# Antibody Fv variants against a DUF7041 domain-containing protein

The site on this DUF7041 domain-containing protein from Araneoidea poses a mixed chemical problem. Its helices expose aromatic and aliphatic side chains among charged ones, so a binder must cover nonpolar surface without burying unpaired charges. All structures and effects described here are model predictions, untested by experiment.

Target sequence: MSEVGAVQIPVYNRSDPALWFIMCESTFKLAAPKPITESVTKFNYVVSHLPPEVASLVRDILMNPDATDPQNLCI

Starting Fv: VH: EVQLVQSGAEVKKPGESLKISCKGSGYDEFNALIGWVRQMPGKGLEWMGIIIPVKGATRYSPSFQGQVTISADKSITTAYLQWSSLKASDTAMYYCARFMLLIGFDYWGQGTLVTVSS VL: DIVMTQTPLSSPVTLGQPASISCRSSQSLLRSDGVNALSWLQQRPGQPPRLLIYDASTRFSGVPDRFSGSGAGTDFTLKISRVEAEDVGVYYCMQDLQFPFTFGGGTKVEIK

Co-folded model of the target and the binder:
């Protein structure tokens, strides 16, 4: 059963990214109705709050399979 | 404390296969990527590629596309760099490094020296 | 590909004196949020690289305040205010704005 409540990820703090990630972890632990613990779910939340250029790096990895790399061909 | 511990030095002959490892500890890997960097003897740093371990997705530098395979086993927080057939020109130091989105390559492994000679 | 050019190749300095290293990119590293995607790495002899500065001017955790980064767009500078013996090594700039990630050629800092 996957029950995901509304999660308010902190506004990205460009002056202290390390603190921002710490606050994201706290937000996941305090999420209602239950903590967010699944790594893929945490990752997806983080990516949705990144600056466009940083999100584009992630998108480039996920959506640019290399035809010569067998690991990328099957995804 | 974040640590990346790489597998030990390798001495190989041309044509042999090789898989080296990078084991991470001391961090939650959900927002961490792992990159591989080559340093040929006496030369600078070259980015080889990167993996998102929680997704399994990879991106290679064009210079290394088709030359190596990057993979990960997220259950043991380990990334891998693999050759199916080594060449003498693969002789180099290989580093893994954690890439944190918004920061960069913040923690580095100790390096794995690969020597390929007949 | 974004080409990263460092000068000088070698910077011999007297202990306690400042050092300055330049890095130029072939295109702007400025993100739309105003951050420059530029890092400085230090590689001491026989050691792996170590992050000093990210976002052009932000010191990474545990890096002494004698290291400072400045610049924007295509021109960046790393300064060591007072070089110590432990600062001997090769310094690299790196861009992470877009793939492929690229490094400068390195600047060797040594005590004369």
């Amino acid at each position: 059963m996957s029950e995901v409540g509304a999660v308010q990820i902190p506004v990205y703090n460009r002056s202290d990214p390390a603190l921002w990630f710490i606050m994201c972890e706290s937000t996941f632990k305090l999420a209602a109705p239950k903590p967010i613990t699944e790594s893929v779910t945490k990752f997806n939340y983080v990516v949705s709050h990144l600056p466009p250029e940083v999100a584009s790096l992630v998108r480039d990895i996920l959506m640019n399979p290399d035809a010569t790399d067998p690991q990328n061909l099957c995804i | 404390e974040v640590q990346l511990v790489q597998s030990g030095a390798e001495v190989k002959k041309p044509g042999e296969s090789l898989k080296i490892s990078c084991k991470g500890s001391g961090y939650d890997e959900f927002n961490a990527l792992i990159g591989w960097v080559r340093q040929m003897p006496g030369k600078g740093l070259e980015w080889m590629g990167i993996i998102i371990p929680v997704k399994g997705a990879t991106r290679y530098s064009p210079s290394f596309q088709g030359q190596v395979t990057i993979s990960a086993d997220k259950s043991i927080t380990t990334a891998y760099l693999q050759w199916s057939s080594l060449k003498a020109s693969d002789t180099a130091m290989y580093y893994c490094a954690r890439f944190m989105l918004l920061i960069g390559f913040d923690y580095w492994g100790q390096g794995t020296l690969v020597t390929v000679s007949s | 590909d974004i080409v990263m050019t460092q000068t000088p190749l070698s910077s011999p300095v007297t202990l306690g004196q400042p050092a300055s290293i330049s890095c130029r990119s072939s295109q702007s590293l400025l993100r739309s949020d105003g951050v420059n995607a530029l890092s400085w790495l230090q590689q001491r002899p026989g050691q792996p690289p170590r992050l000093l500065i990210y976002d052009a001017s932000t010191r990474f955790s545990g890096v002494p305040d004698r290291f400072s980064g400045s610049g924007a767009g295509t021109d960046f500078t790393l300064k060591i205010s007072r070089v110590e013996a432990e600062d001997v090594g090769v310094y690299y700039c790196m861009q992470d704005l877009q793939f492929p990630f690229t490094f400068g050629g390195g600047t060797k800092v040594e005590i004369k």

Numbering is sequential along each chain. HC and LC mark the binder's heavy and light chains, and unprefixed residues belong to the target. Each design is built on, and compared with, the best so far, called the parent.

## CDR-H3, CDR-H1 and neighboring loops

Design 1 combines HC G56->A, HC L101->A and LC S32->R. The glycine has no stable contact, the leucine rests against V54 and V58, and the serine hydrogen-bonds to E53. The predicted effect on binding is negative. LC R32 forms a salt bridge with E53 and HC A56 stays free, while HC A101 only grazes the target, so lost nonpolar packing may contribute.

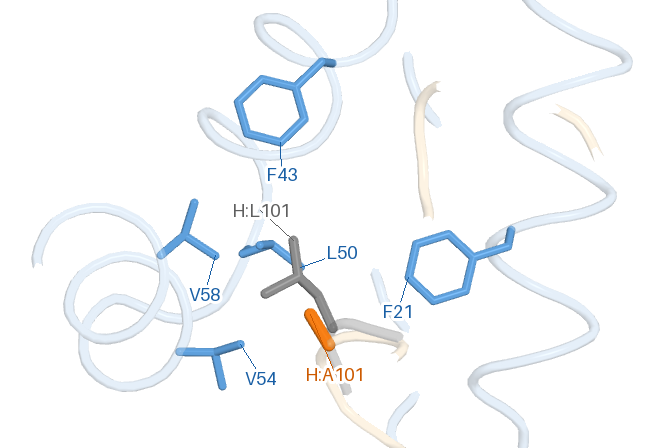
HC L101->A near F21, L50, V54 and V58, with the old side chain gray, the new one orange and target residues blue. Here and below, any dashes link polar atoms that lie close in one sampled model; some don't hold up in repeat predictions, and the text doesn't count them.

Design 2 carries HC I50->N and HC L102->F. The isoleucine touches I61, and the leucine nestles among Y12, P17, W20, F21, L50, P51 and V54. The pair amounts to a large predicted downgrade. No reliable bound arrangement emerges, so crowding by phenylalanine and misplaced polarity beside I61 remain conjectures.

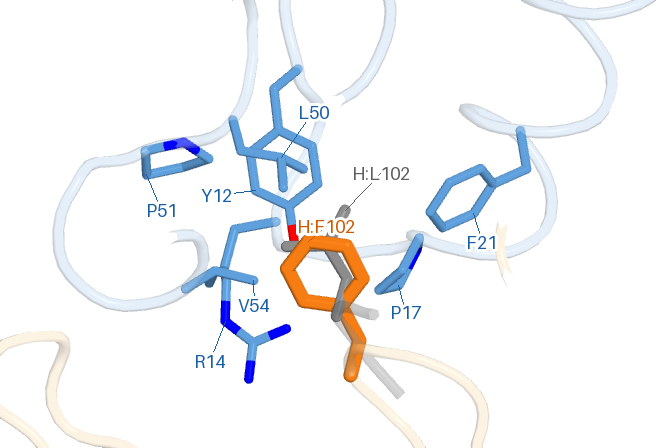
HC L102->F among Y12, P17, F21, L50 and P51.

Design 3 introduces HC F30->W and LC D96->V. The phenylalanine contacts F28, S39, K42 and V46, while the aspartate skims L57. With these mutations, the modelled hold tightens, and this design becomes the parent. HC W30 keeps those contacts, reaches F43 and hydrogen-bonds to E25, plausibly because indole offers a broader ring and an NH donor. LC V96 remains peripheral.

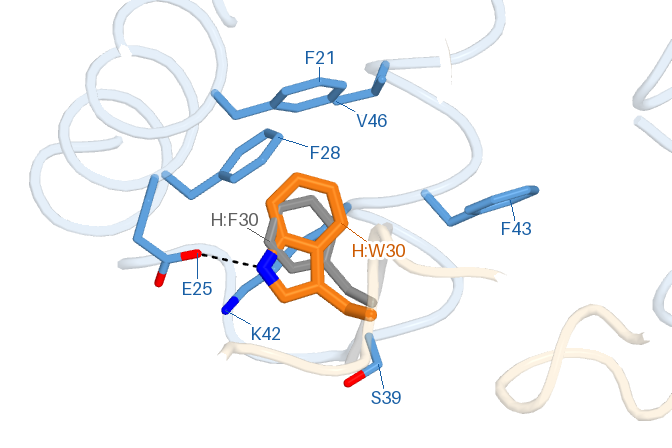
HC F30->W beside E25, F28, K42, F43 and V46.

Design 4 makes HC M100->T and LC D33->V. The methionine touches F21, and the aspartate meets P51 and forms a backbone hydrogen bond with R14. This Fv is predicted to bind more weakly than the parent. The F21 and R14 interactions persist, but LC V33 loses P51 and HC W30 loses F43, suggesting a less snug fit.

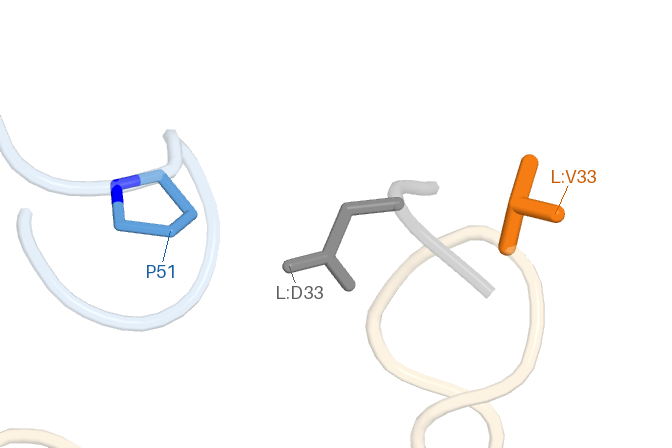
LC D33->V next to P51.

## CDR-H2 and the surface around target F21

Design 5 pairs HC G56->S, at a position without lasting contact, with LC V96->D, at the fringe of L57. The computed effect is neutral, and the parent stays. HC S56 reaches Q71, and LC D96 remains marginal. Tolerance of this reversion suggests that tryptophan drives the gain in design 3, although the serine prevents a clean comparison.

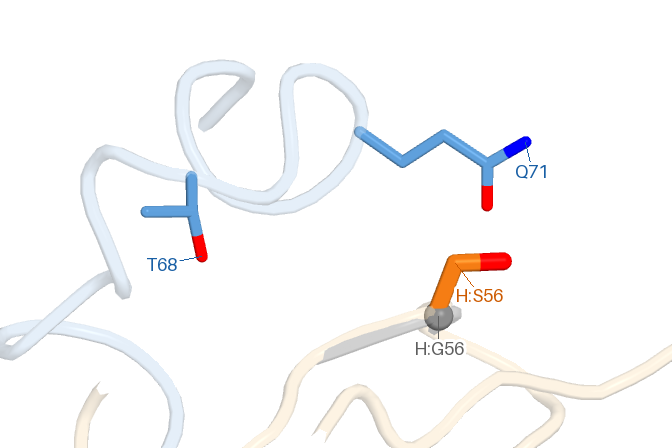
HC G56->S near T68 and Q71.

Design 6 applies HC N31->F and HC M100->F, both replacing residues that touch F21. The result is a predicted downgrade. Both rings contact F21, and HC F31 adds W20 and V46, but LC Y54 loses P17. The rings may compete for space when introduced together.

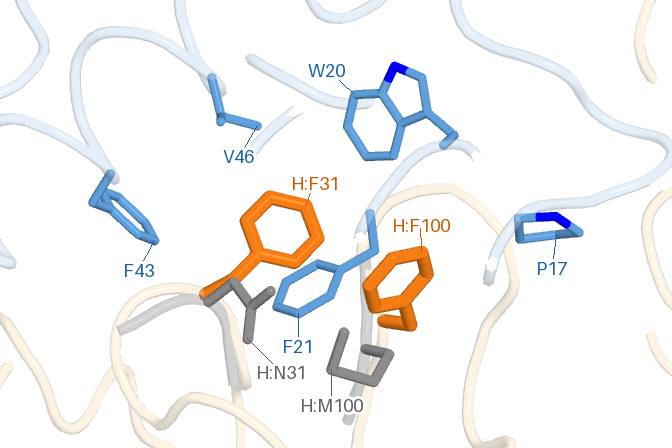
HC N31->F and HC M100->F around P17, W20, F21 and V46.

Design 7 combines HC E29->H, HC K55->Y and HC G56->S. Only the lysine steadily engages the target, lying against F43 and L62 and hydrogen-bonding to N44. The modelled hold is essentially unchanged, so none is kept. HC Y55 preserves those interactions and adds V40 and I75, while HC H29 stays free and HC S56 brushes N72. Losses elsewhere, including HC A57 against I61 and L62, may offset the gains.

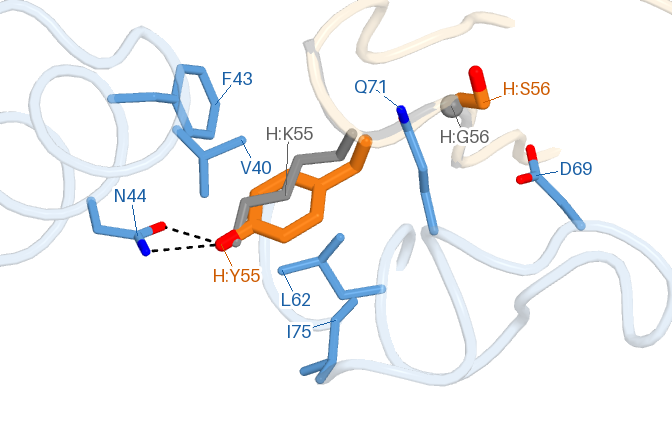
HC K55->Y and HC G56->S near V40, F43, N44, L62 and I75.

Design 8 carries HC K55->E, HC M100->F and HC L102->G, altering the N44 partner, an F21 contact and the leucine amid Y12, W20 and L50. Its expected binding is about that of the parent, which is retained. HC E55 loses the hydrogen bond and HC G102 makes little contact, while HC F100 adds A18 and HC L101 gains F21. These neighbors may compensate, but the contacts do not fully explain the tolerance.

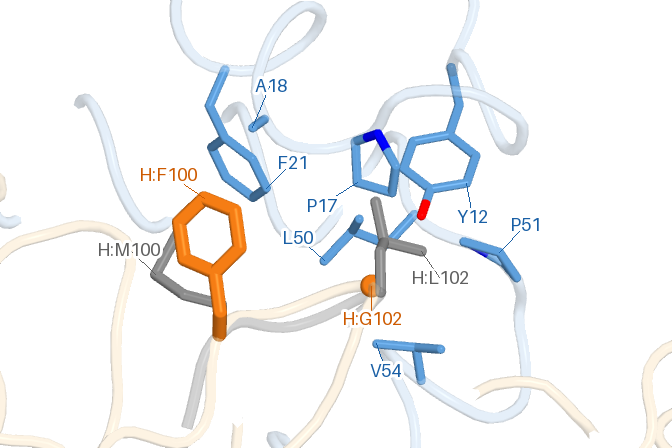
HC L102->G and HC M100->F among Y12, P17, A18, F21 and L50.

## Around the target helix bearing V54 and I61

Design 9 introduces HC R59->K and HC L101->D. The arginine pairs with D60 and touches I61 and N64, and the leucine covers L50, V54 and V58. The predicted effect is negative. HC K59 keeps the salt bridge, but HC D101 makes only glancing contacts, and HC I50 and HC A57 lose I61. Desolvating a carboxylate against nonpolar side chains is a likely cost.

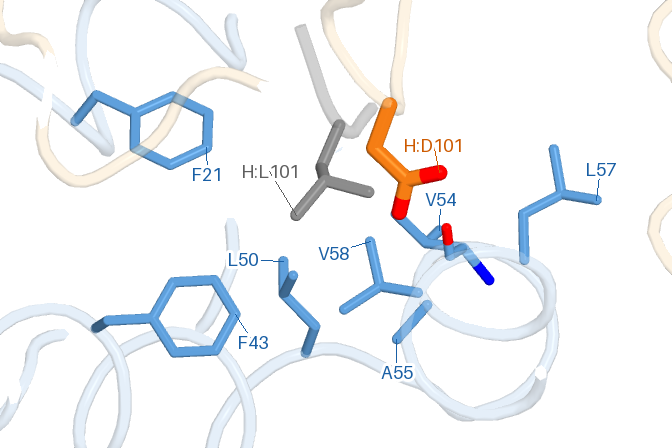
HC L101->D facing L50, V54, L57 and V58.

Design 10 joins HC N31->F, beside F21, with HC K55->Y, beside F43, N44 and L62. The pair is neutral in the prediction and is not carried forward. Both positions keep their partners, and the tyrosine adds V40. The larger rings apparently do little that the original residues do not.

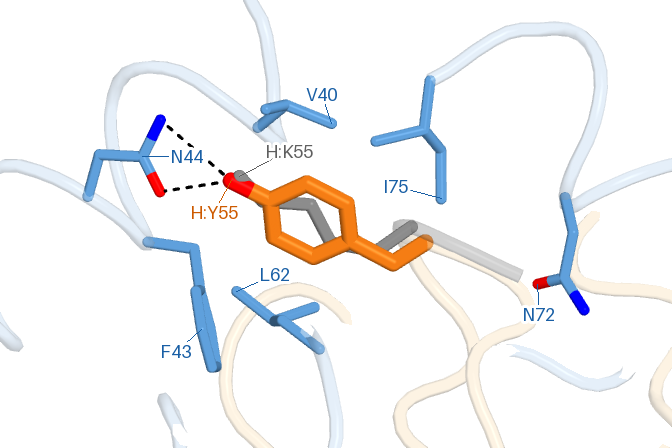
HC K55->Y beside V40, F43, N44 and L62.

Design 11 makes HC R59->M and LC R31->V, replacing the salt-bridge partner of D60 and an arginine lying against E53 and V54. The computed hold tightens, giving a new parent. HC M59 touches D60, I61 and N64, LC V31 retains E53, and LC D33 now hydrogen-bonds to Y12. CDR-L1 may settle better with the smaller residue, although neither mutation is tested alone.

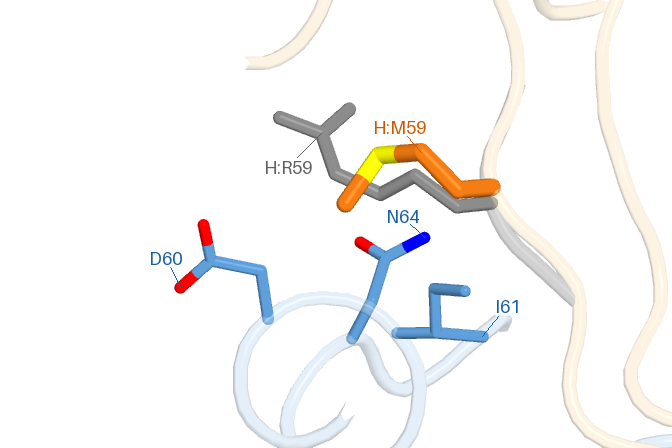
HC R59->M alongside D60, I61 and N64.

Design 12 carries HC E29->R and HC I52->R. The glutamate has no persistent partner, whereas the isoleucine sits against F43, I61 and L62. This Fv is expected to bind far more weakly than the parent. HC R29 stays free, HC R52 retains only F43, and the binder shifts, shedding neighboring CDR-H2 contacts. A long, charged side chain probably suits this nonpolar patch poorly.

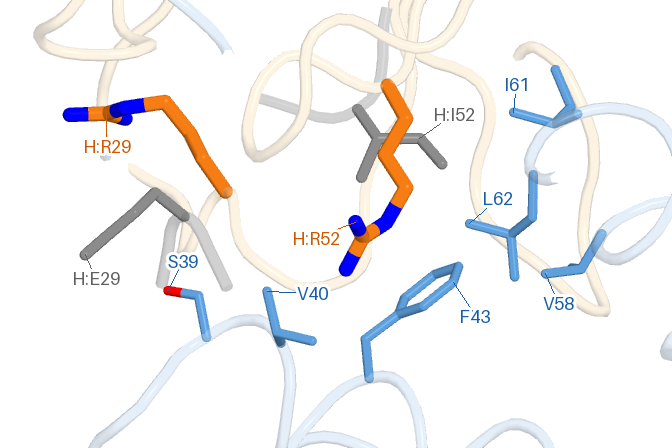
HC I52->R and HC E29->R, shown with F43, V58, I61 and L62.

## CDR-L1 and CDR-H2

Design 13 combines LC D33->Y and LC V96->W. The aspartate hydrogen-bonds to Y12, forms a salt bridge with R14 and touches P51, while the valine just reaches L57. The predicted effect is strongly negative. The complex cannot be placed with confidence, so lost polar pairing and excess bulk are only possible causes.

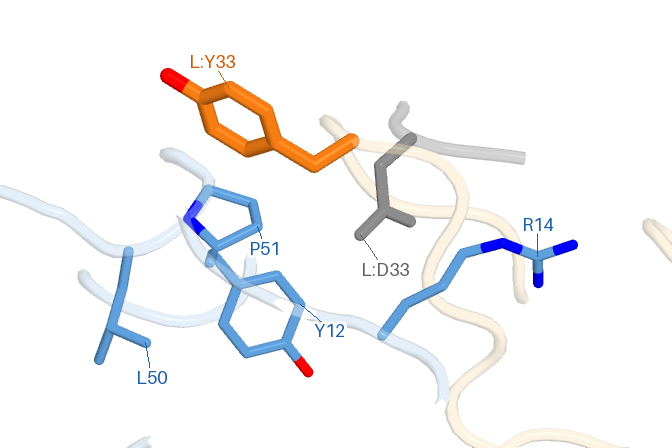
LC D33->Y near Y12, R14, L50 and P51.

Design 14 applies HC T58->E, HC M59->R and LC V96->D. The threonine makes a backbone hydrogen bond with N64, the methionine contacts D60, I61 and N64, and the valine borders L57. The set is a predicted upgrade and is carried forward. HC R59 hydrogen-bonds to the D60 backbone, and HC F99 gains L57. HC E58 and LC D96 scarcely meet the target, and HC W30 loses its bond to E25, so the contacts give no clear explanation.

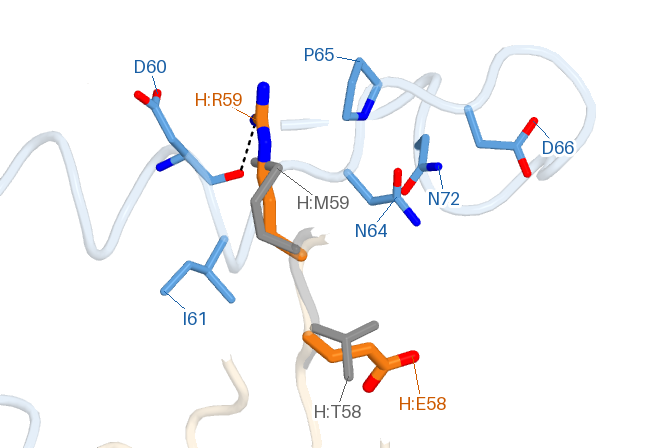
HC M59->R and HC T58->E near D60, I61, N64 and D66.

Design 15 introduces HC I52->Y, at the F43, I61 and L62 patch, and LC D33->L, replacing the polar partner of Y12 and R14. The modelled hold loosens greatly. HC Y52 keeps its neighbors, but the binder moves and HC I50 and HC V54 lose contacts. LC L33 touches Y12 and P51 without the hydrogen bond or salt bridge. Both crowding and lost polar interactions may contribute.

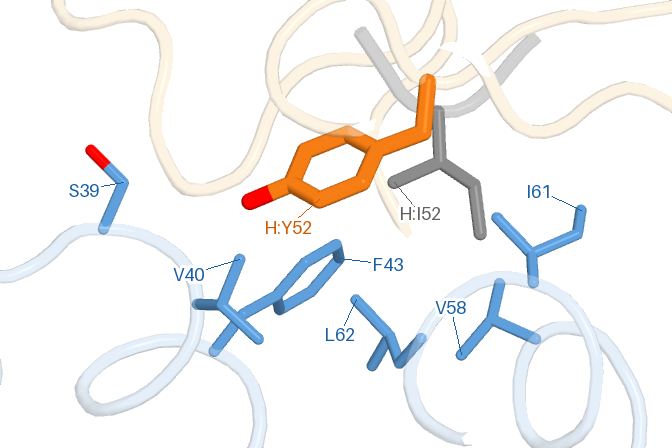
HC I52->Y beside V40, F43, I61 and L62.

## What the target favors

Design 14 is the best overall, with predicted binding far better than that of the starting Fv. After reversions, its net mutations are HC F30->W, HC T58->E and LC R31->V.

Final Fv: VH: EVQLVQSGAEVKKPGESLKISCKGSGYDEWNALIGWVRQMPGKGLEWMGIIIPVKGAERYSPSFQGQVTISADKSITTAYLQWSSLKASDTAMYYCARFMLLIGFDYWGQGTLVTVSS VL: DIVMTQTPLSSPVTLGQPASISCRSSQSLLVSDGVNALSWLQQRPGQPPRLLIYDASTRFSGVPDRFSGSGAGTDFTLKISRVEAEDVGVYYCMQDLQFPFTFGGGTKVEIK

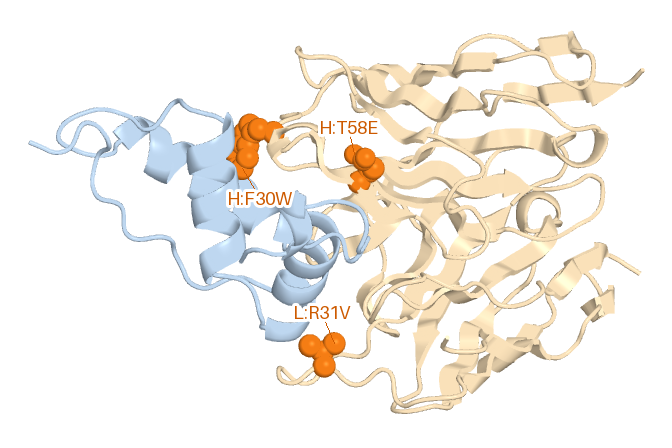
The final complex, with the target pale blue, the binder pale orange and side chains that differ from the start as orange spheres.

The predictions favor a nonpolar center built from tryptophan at HC 30 against F28, F43 and V46, isoleucines at HC 50 and HC 52 around I61, and leucine at HC 101 over L50, V54 and V58. HC L102 makes broad contact, although glycine is tolerated there in one combination.

At the rim, they favor aspartate at LC 33 for Y12 and R14, and serine at LC 32 for E53. Valine at LC 31, glutamate at HC 58 and arginine at HC 59 are supported only as parts of combinations. HC 55 appears permissive, accepting lysine, tyrosine or glutamate.

With the caveat that every design changes several residues, the predictions argue against charge or bulk at HC 52, small or acidic residues at HC 101, and hydrophobic replacements at LC 33. They also disfavor simultaneous phenylalanines at HC 31 and HC 100, and asparagine at HC 50 combined with phenylalanine at HC 102.